The target is a DUF1795 domain-containing protein from Pseudomonadota; the sequence shown may be only one domain of it. The binder is a nanobody, a single antibody domain that reaches its target mainly through three loops, CDR1, CDR2 and CDR3. Every structure and every change in binding described here is a computer model's prediction; none of it has been measured.

Target sequence: MRKLLASLLSVFSIGAYAATEIKAPVFSLKLNGDWVAEKSDPDQFSYYSKAIDVGLTTSFVRMNAKPSDTERIANKLKEFRLAGENRAASEFNLRMTIADPIVVPFSKGHQVAYFGHDDHGRQFRYVGLVFPDKTINVYAESKTRSQGELEKIFNDLLKGLSFQ

Starting binder sequence: DVQLVESGGGVVQPGGSLRLSCVASGYTISIYTMGWYRQAPGKEREKVAHISALGFTDYADSAKGRFTISRDESKNTVYLQMNSLRPEDTAAYYCRARGEVRPLDYWGQGTLVTVSS

Predicted complex (target, then binder):
Amino acid sequence: MRKLLASLLSVFSIGAYAATEIKAPVFSLKLNGDWVAEKSDPDQFSYYSKAIDVGLTTSFVRMNAKPSDTERIANKLKEFRLAGENRAASEFNLRMTIADPIVVPFSKGHQVAYFGHDDHGRQFRYVGLVFPDKTINVYAESKTRSQGELEKIFNDLLKGLSFQ
Amino acid sequence: DVQLVESGGGVVQPGGSLRLSCVASGYTISIYTMGWYRQAPGKEREKVAHISALGFTDYADSAKGRFTISRDESKNTVYLQMNSLRPEDTAAYYCRARGEVRPLDYWGQGTLVTVSS
């Protein structure tokens, strides 16, 4: 009886992970799988999934800009992100390759997107969504997933994103 | 490494004003989210204000309308202008530089603000 209950609980815990939801003032993100919080600030959330070996960091910035400004802001965000990647590479003594970042429109603003890897096997993928009233950053990384695997995982993660 | 040194704290009467400064060295503040946090005795540290690398500001409810965060990239300095100070603003105030790309997170040593009659 006790072994069966433990087995059922283990199977239930392993085979059907409870959904995790990041709830922020300006967005929510539903996560399916074994996601565990690692670090949390009021505006920055870090999670890790051991099952797929992916680290996820999300964050937001509130702002009060015009819809006509979202492209300009996205281009500045792109510059900021690239400078930050280069700073991190220098800080950790890494060689990094970053594909050319893009800025593209979407229905509510503009987004910044890029991917890359370092010489220690780390792959990463980023999107920044720029609305008139906020930015939302989503960043995923892994030392064991290939670029193609991380891209698929990242796109699936974004399906759980909802805005306020 | 980024090093952050706060100054401008002190003792002030209710209704008074103070301007805190945070001078950064080691790297430009232009790529960080800069912030002010405070910790009153026996309480957890809380956000007061942020200014993003893009220049957008965000405030805790307790600071809105009274406090203003700003930065001067030419001096590599972030400011917190605190007006209409109240006794509940008494705390140690800390400057923070937070990277959004990697876990780069730097804190100053703090400056003490005391608001008392």

Residues are numbered sequentially along each chain, not by an antibody scheme.

The site on the target has three parts. One is helical, running from R72 to F92, with greasy spots at F80, A83 and A88 and positive charge at K76, R81 and R87. Beside it lie strands carrying S59, V61, R62 and N137. At the edge is an acidic loop with D41 and D43. In the starting model, the binder's CDR3 arginines R96 and R98 reach that loop, CDR1 lies over target F80 and R87, and CDR2 covers the ground between the helices and target R62.

## Trial 1: G99→L

Evaluate G99→L, in the middle of CDR3: better binder, worse binder, or equivalent?

Prediction: Better binder, by a large margin. G99 has no side chain and only grazes target Q44. L99 rests against A88 on the target's helical face, and the binder's I31 picks up a contact with target A83. One backbone hydrogen bond, from E100 to target R81, disappears. The likely reason is that a greasy side chain now covers a greasy patch. L99 joins the parent.

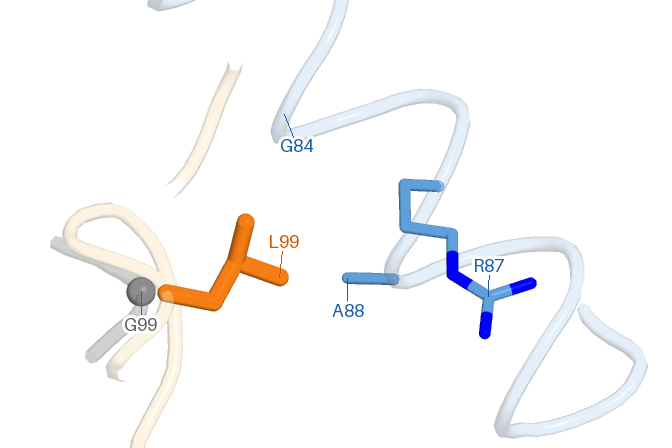
G99→L in close-up, with the old side chain in gray, the new one in orange and target residues G84, R87 and A88 in blue. In every panel, a dashed line is a polar contact in that particular model; the description keeps to bonds found in a majority of the models.

## Trial 2: I31→T

Is I31→T, in CDR1, expected to be affinity-enhancing or affinity-reducing?

Prediction: Expected to be strongly reducing. In the parent, I31 lies against target A83 and R87. T31 makes only marginal contact with F80 and A83, and the neighboring Y27 also loses its hold on R87. New contacts appear elsewhere, including a hydrogen bond from R98 to target Q44, but they do not make up the predicted loss. Threonine is smaller and more polar than isoleucine, so it probably covers this surface less well. The parent keeps I31.

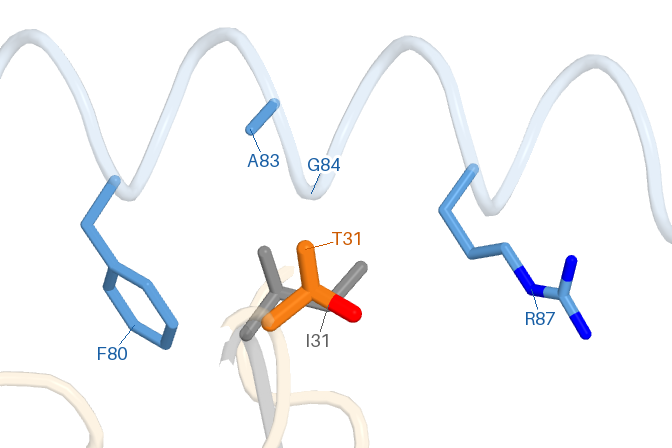
I31→T in close-up, with target residues F80, A83, G84 and R87.

## Trial 3: Y27→F/L99→F/L104→Y

Describe the change in predicted affinity resulting from Y27→F/L99→F/L104→Y, one replacement in CDR1 and two in CDR3.

Prediction: Predicted affinity falls sharply. In the parent, Y27 lies on target R87, L99 on A88 and L104 on E91. The model cannot place the variant reliably, so there are no new contacts to compare. All three replacements are aromatic, and the two in CDR3 are bulkier than leucine, which may crowd the loop. Nothing here separates their effects, and the parent is unchanged.

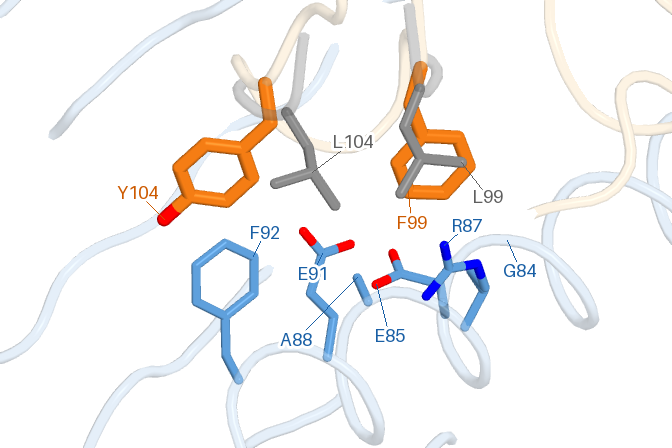
L99→F and L104→Y in close-up, with target residues G84, E85, R87, A88, E91 and F92.

## Trial 4: Y27→Q/L54→I/R102→N

Report the expected binding outcome of Y27→Q/L54→I/R102→N relative to the parent. The three positions sit in CDR1, CDR2 and CDR3.

Prediction: Likely much impaired relative to the parent. There, Y27 covers target R87, L54 touches K76, L77 and F80, and R102 lies along A88 and R122, despite sharing a positive charge with R122. The variant has no trustworthy placement, so its contacts cannot explain the drop. Two of the replacements shorten or remove a large side chain, which may cost coverage, but the blame cannot be divided. The parent stands.

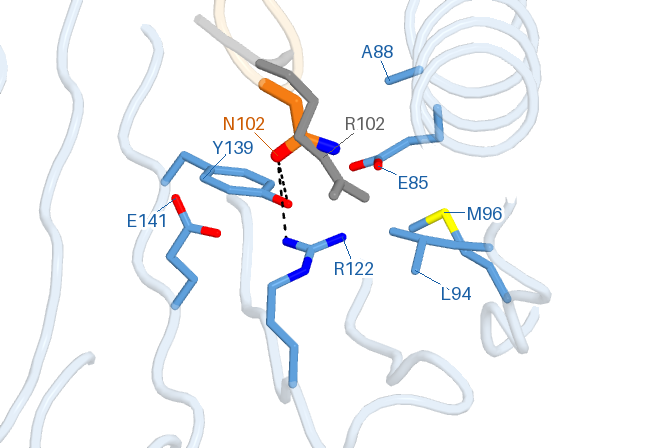
R102→N in close-up, with target residues E85, A88, L94, M96, R122, Y139 and E141.

## Trial 5: R98→E/L99→E/V101→Q

Does R98→E/L99→E/V101→Q, all in CDR3, reduce binding to the target?

Prediction: Yes, it reduces it, and heavily. The parent's R98 forms salt bridges with target D41 and D43, L99 covers A88, and V101 touches R81, G84 and E85. No reliable pose emerges for the variant. A glutamate at position 98 would set negative charge against an acidic loop, a plausible part of the problem, though the other two replacements may matter as well. None is carried forward.

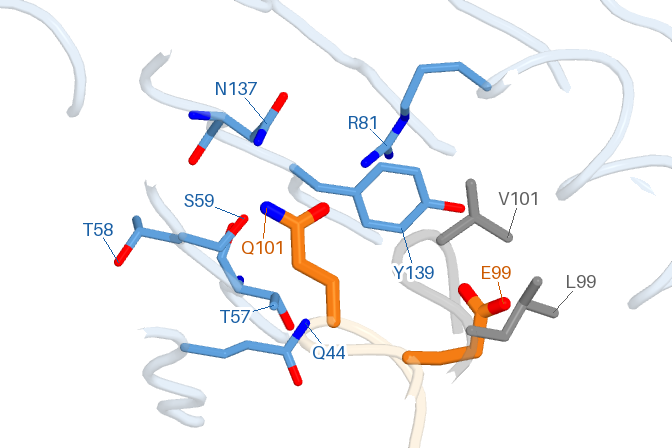
V101→Q and L99→E in close-up, laid onto the earlier design's pose, with target residues Q44, T57, T58, S59, R81, N137 and Y139.

## Trial 6: D58→S

Evaluate D58→S, at the end of CDR2: better binder, worse binder, or equivalent?

Prediction: Equivalent. D58 forms a salt bridge with target R62, while S58 has no lasting contact with the target. Losing the bridge at so little predicted cost suggests that it adds little in this setting, perhaps because it sits at the rim. The parent keeps D58.

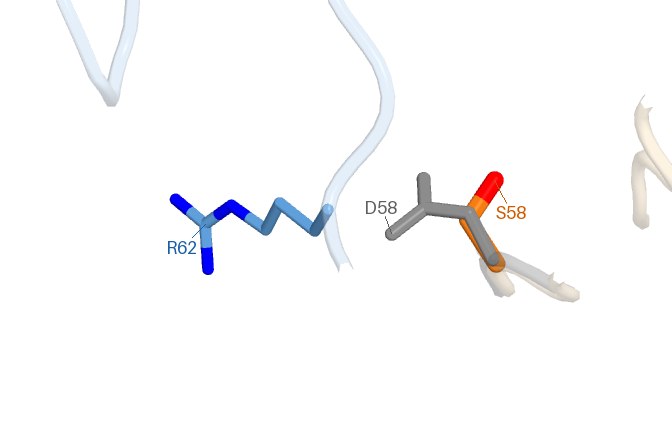
D58→S in close-up, with target residue R62.

## Trial 7: Y27→R

Is Y27→R, in CDR1, expected to be affinity-enhancing or affinity-reducing?

Prediction: Expected to be reducing. Y27 lies against target R87. R27 still touches it, but now brings one positive charge up to another, and that repulsion is the likely reason for the loss. This is the first trial to change position 27 alone. Y27 stays in the parent.

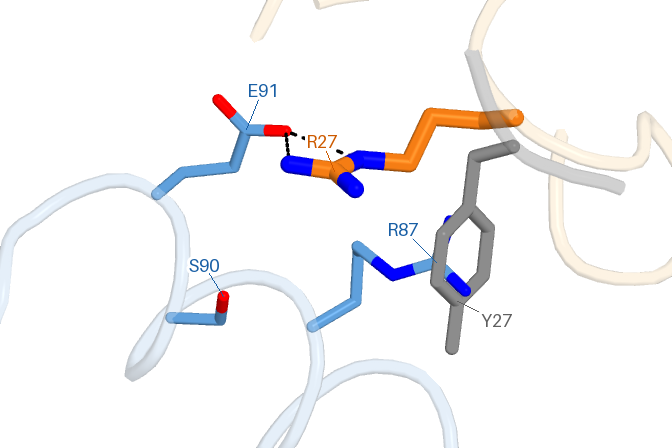
Y27→R in close-up, with target residues R87, S90 and E91.

## Trial 8: S30→G

Describe the change in predicted affinity resulting from S30→G, in CDR1.

Prediction: Predicted affinity holds steady. S30 only brushes target F80, and G30 does the same. With so little contact to begin with, removing the small side chain probably gives up nothing of value. The parent keeps S30.

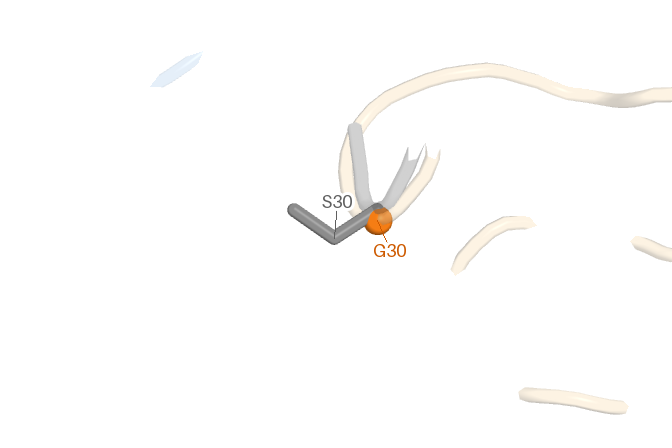
S30→G in close-up, with no target residue near enough to be drawn.

## Trial 9: D58→E

Report the expected binding outcome of D58→E, in CDR2, relative to the parent.

Prediction: Likely improved relative to the parent. E58 keeps the negative charge and the salt bridge with target R62, on a side chain one carbon longer. Nearby, H50 gains contact with target D43, while E100 loses its hydrogen bond to S59. These contacts do not clearly explain the gain, since the bridge was already there. E58 joins L99 in the parent.

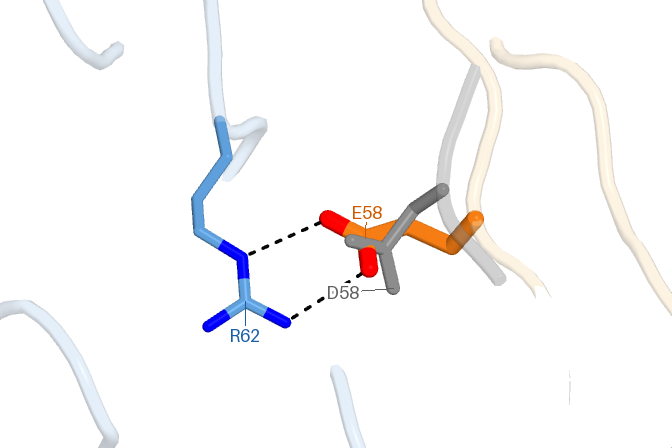
D58→E in close-up, with target residue R62.

## Trial 10: I31→T

Does I31→T, now made in the parent carrying L99 and E58, reduce binding to the target?

Prediction: Yes, it reduces it, by a large margin. I31 covers target A83 and R87; T31 keeps A83 but loses R87. Farther away, L54 loses contact with target I73, and Y106 loses a hydrogen bond to R87. As in the earlier test of this replacement, a smaller, more polar side chain seems a poor substitute here. I31 remains.

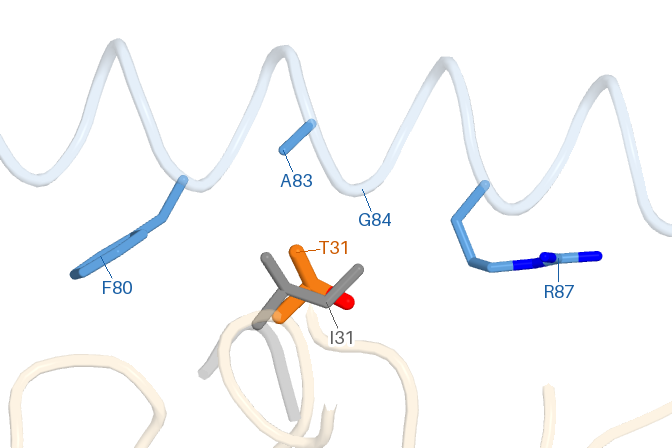
I31→T in close-up in the newer parent, with target residues F80, A83, G84 and R87.

## Trial 11: Y27→Q/I31→S/H50→R

Evaluate Y27→Q/I31→S/H50→R, two replacements in CDR1 and one in CDR2: better binder, worse binder, or equivalent?

Prediction: Worse binder, by a wide margin. In the parent, Y27 and I31 both cover target R87, I31 also touches A83, and H50 rests on D43. The variant's pose is too uncertain to show what replaces these contacts. Serine is smaller and more polar than isoleucine, so lost coverage at position 31 may contribute, but the trial does not isolate it. The parent is unchanged.

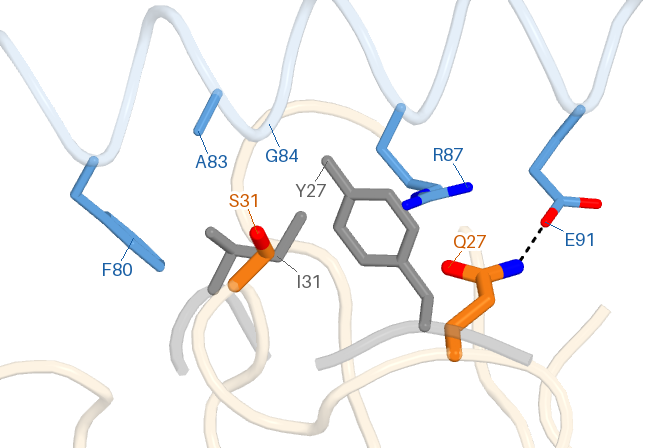
I31→S and Y27→Q in close-up, with target residues F80, A83, G84, R87 and E91.

## Trial 12: I31→Y/E58→Y/L99→N

Is I31→Y/E58→Y/L99→N, with one replacement in each CDR, expected to be affinity-enhancing or affinity-reducing?

Prediction: Expected to be strongly reducing. Y31 still covers target R87 but loses A83. Y58 replaces a salt bridge to R62 with a hydrogen bond and direct contact. N99 gives up G84, R87 and A88 and just grazes Q44. The whole binder also shifts, and Y27 and Y32 both lose R87. A polar asparagine where a greasy leucine sat may be part of the cause, but the three effects are entangled. The parent stays.

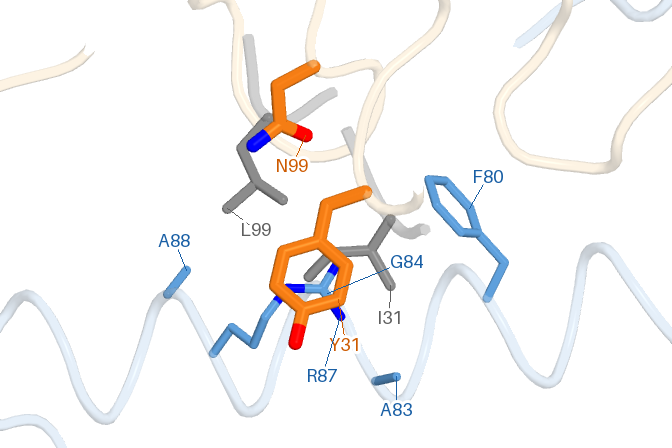
I31→Y and L99→N in close-up, with target residues F80, A83, G84, R87 and A88.

## Trial 13: R96→W

Describe the change in predicted affinity resulting from R96→W, at the start of CDR3.

Prediction: Predicted affinity falls sharply. R96 forms a salt bridge with target D41, and W96 finds no stable partner. The disturbance spreads: R98 loses its salt bridge with D43, and E58 ends up near that same aspartate, negative beside negative. Tryptophan is large but uncharged, so it cannot answer an acidic loop as arginine does. R96 stays.

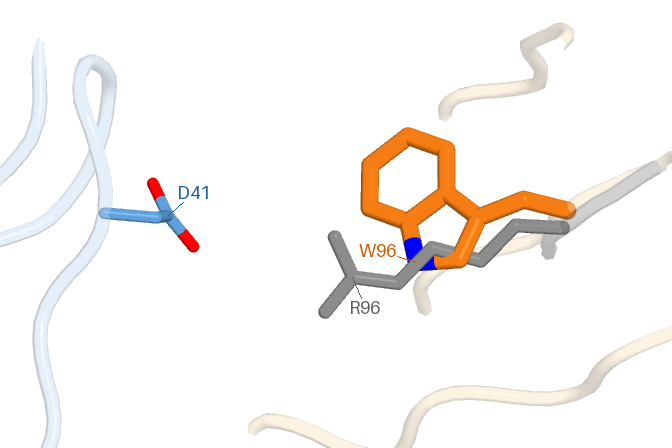
R96→W in close-up, with target residue D41.

## Trial 14: R98→K

Report the expected binding outcome of R98→K, in CDR3, relative to the parent.

Prediction: Likely much impaired relative to the parent. R98 bridges both D41 and D43 and lies against Q44. K98 keeps only the bridge to D41, and L99 loses its contact with A88. Positive charge alone is evidently not enough for the model; arginine's larger charged group is probably better at serving several partners at once. R98 stays.

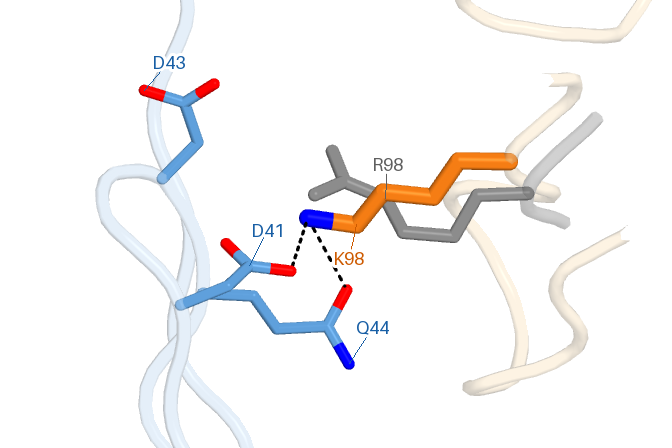
R98→K in close-up, with target residues D41, D43 and Q44.

## Trial 15: T33→I/A53→F/E100→D

Does T33→I/A53→F/E100→D, with one replacement in each CDR, reduce binding to the target?

Prediction: No, it increases it. T33 has no lasting contact, whereas I33 meets target F80. A53 touches only F80, whereas F53 spreads over V61, I73, K76, L77, F80 and T135. D100 gains hydrogen bonds to S59 and N137, and its backbone bonds to R81. Greater greasy coverage around F80 is a likely contributor, but the three replacements arrive together and cannot be credited singly. All three join the parent.

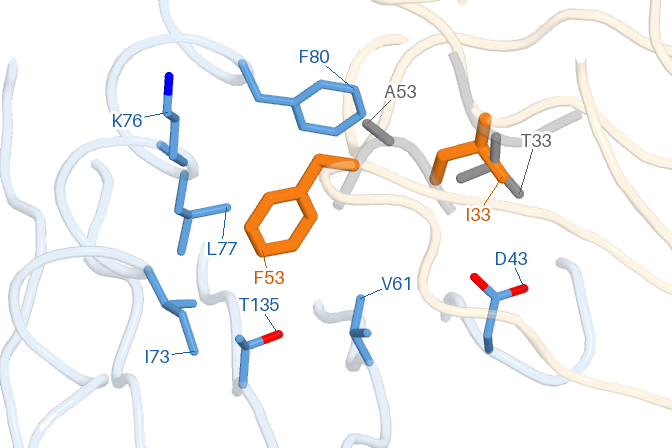
A53→F and T33→I in close-up, with target residues D43, V61, I73, K76, L77, F80 and T135.

## Trial 16: T57→I

Evaluate T57→I, in CDR2: better binder, worse binder, or equivalent?

Prediction: Equivalent. Neither T57 nor I57 has a lasting contact with the target, so a greasier side chain probably has nothing there to cover. The parent keeps T57.

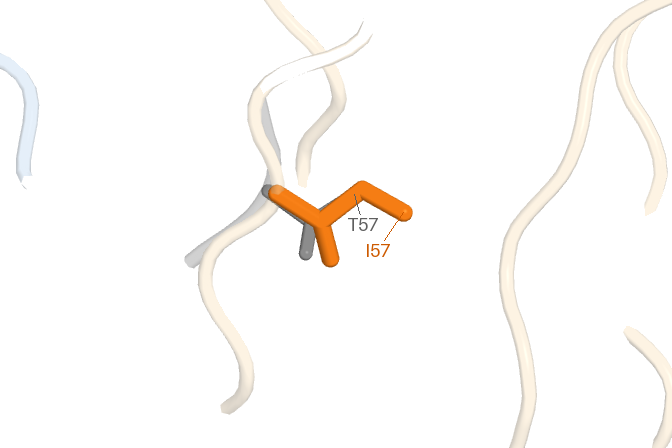
T57→I in close-up, with no target residue near enough to be drawn.

## The best design

The best design overall is the parent from trial 15, carrying G99→L, D58→E, T33→I, A53→F and E100→D. It is predicted to bind far better than the starting binder.

Best binder sequence: DVQLVESGGGVVQPGGSLRLSCVASGYTISIYIMGWYRQAPGKEREKVAHISFLGFTEYADSAKGRFTISRDESKNTVYLQMNSLRPEDTAAYYCRARLDVRPLDYWGQGTLVTVSS

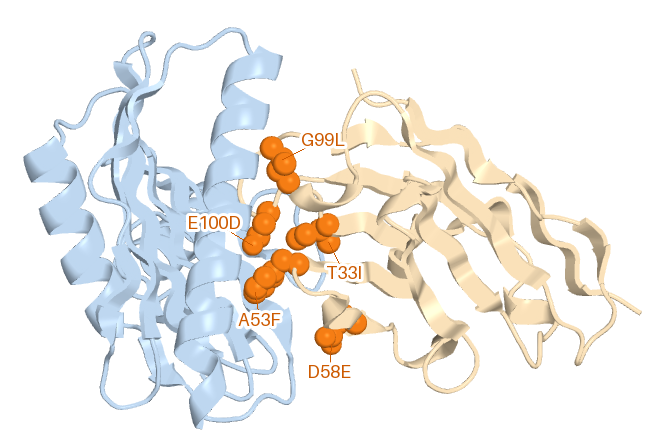
The whole complex, with the target in pale blue, the binder in pale orange and the side chains that differ from the start as orange spheres.

## What this target wants from a binder

The predictions favor arginine at binder positions 96 and 98, facing target D41 and D43. Tryptophan at 96 and even lysine at 98 are each predicted to cost a great deal, and an acidic residue at 98 appears only in a failed combination.

Over the helices, they favor greasy side chains that fit. Isoleucine at 31 is the clearest case, since threonine alone fails there twice. Leucine at 99 strongly outperforms glycine, while phenylalanine, glutamate and asparagine at 99 fail only in company, so their own effects stay open. Phenylalanine at 53 and isoleucine at 33 look promising around target F80, but they were tested together with aspartate at 100.

Tyrosine at 27 suits target R87 better than arginine does, so added positive charge is best avoided there. At 58, facing target R62, glutamate is favored over aspartate, though serine matches aspartate, so the salt bridge alone does not account for the gain. Positions 30 and 57 tolerate the changes tried and offer little leverage.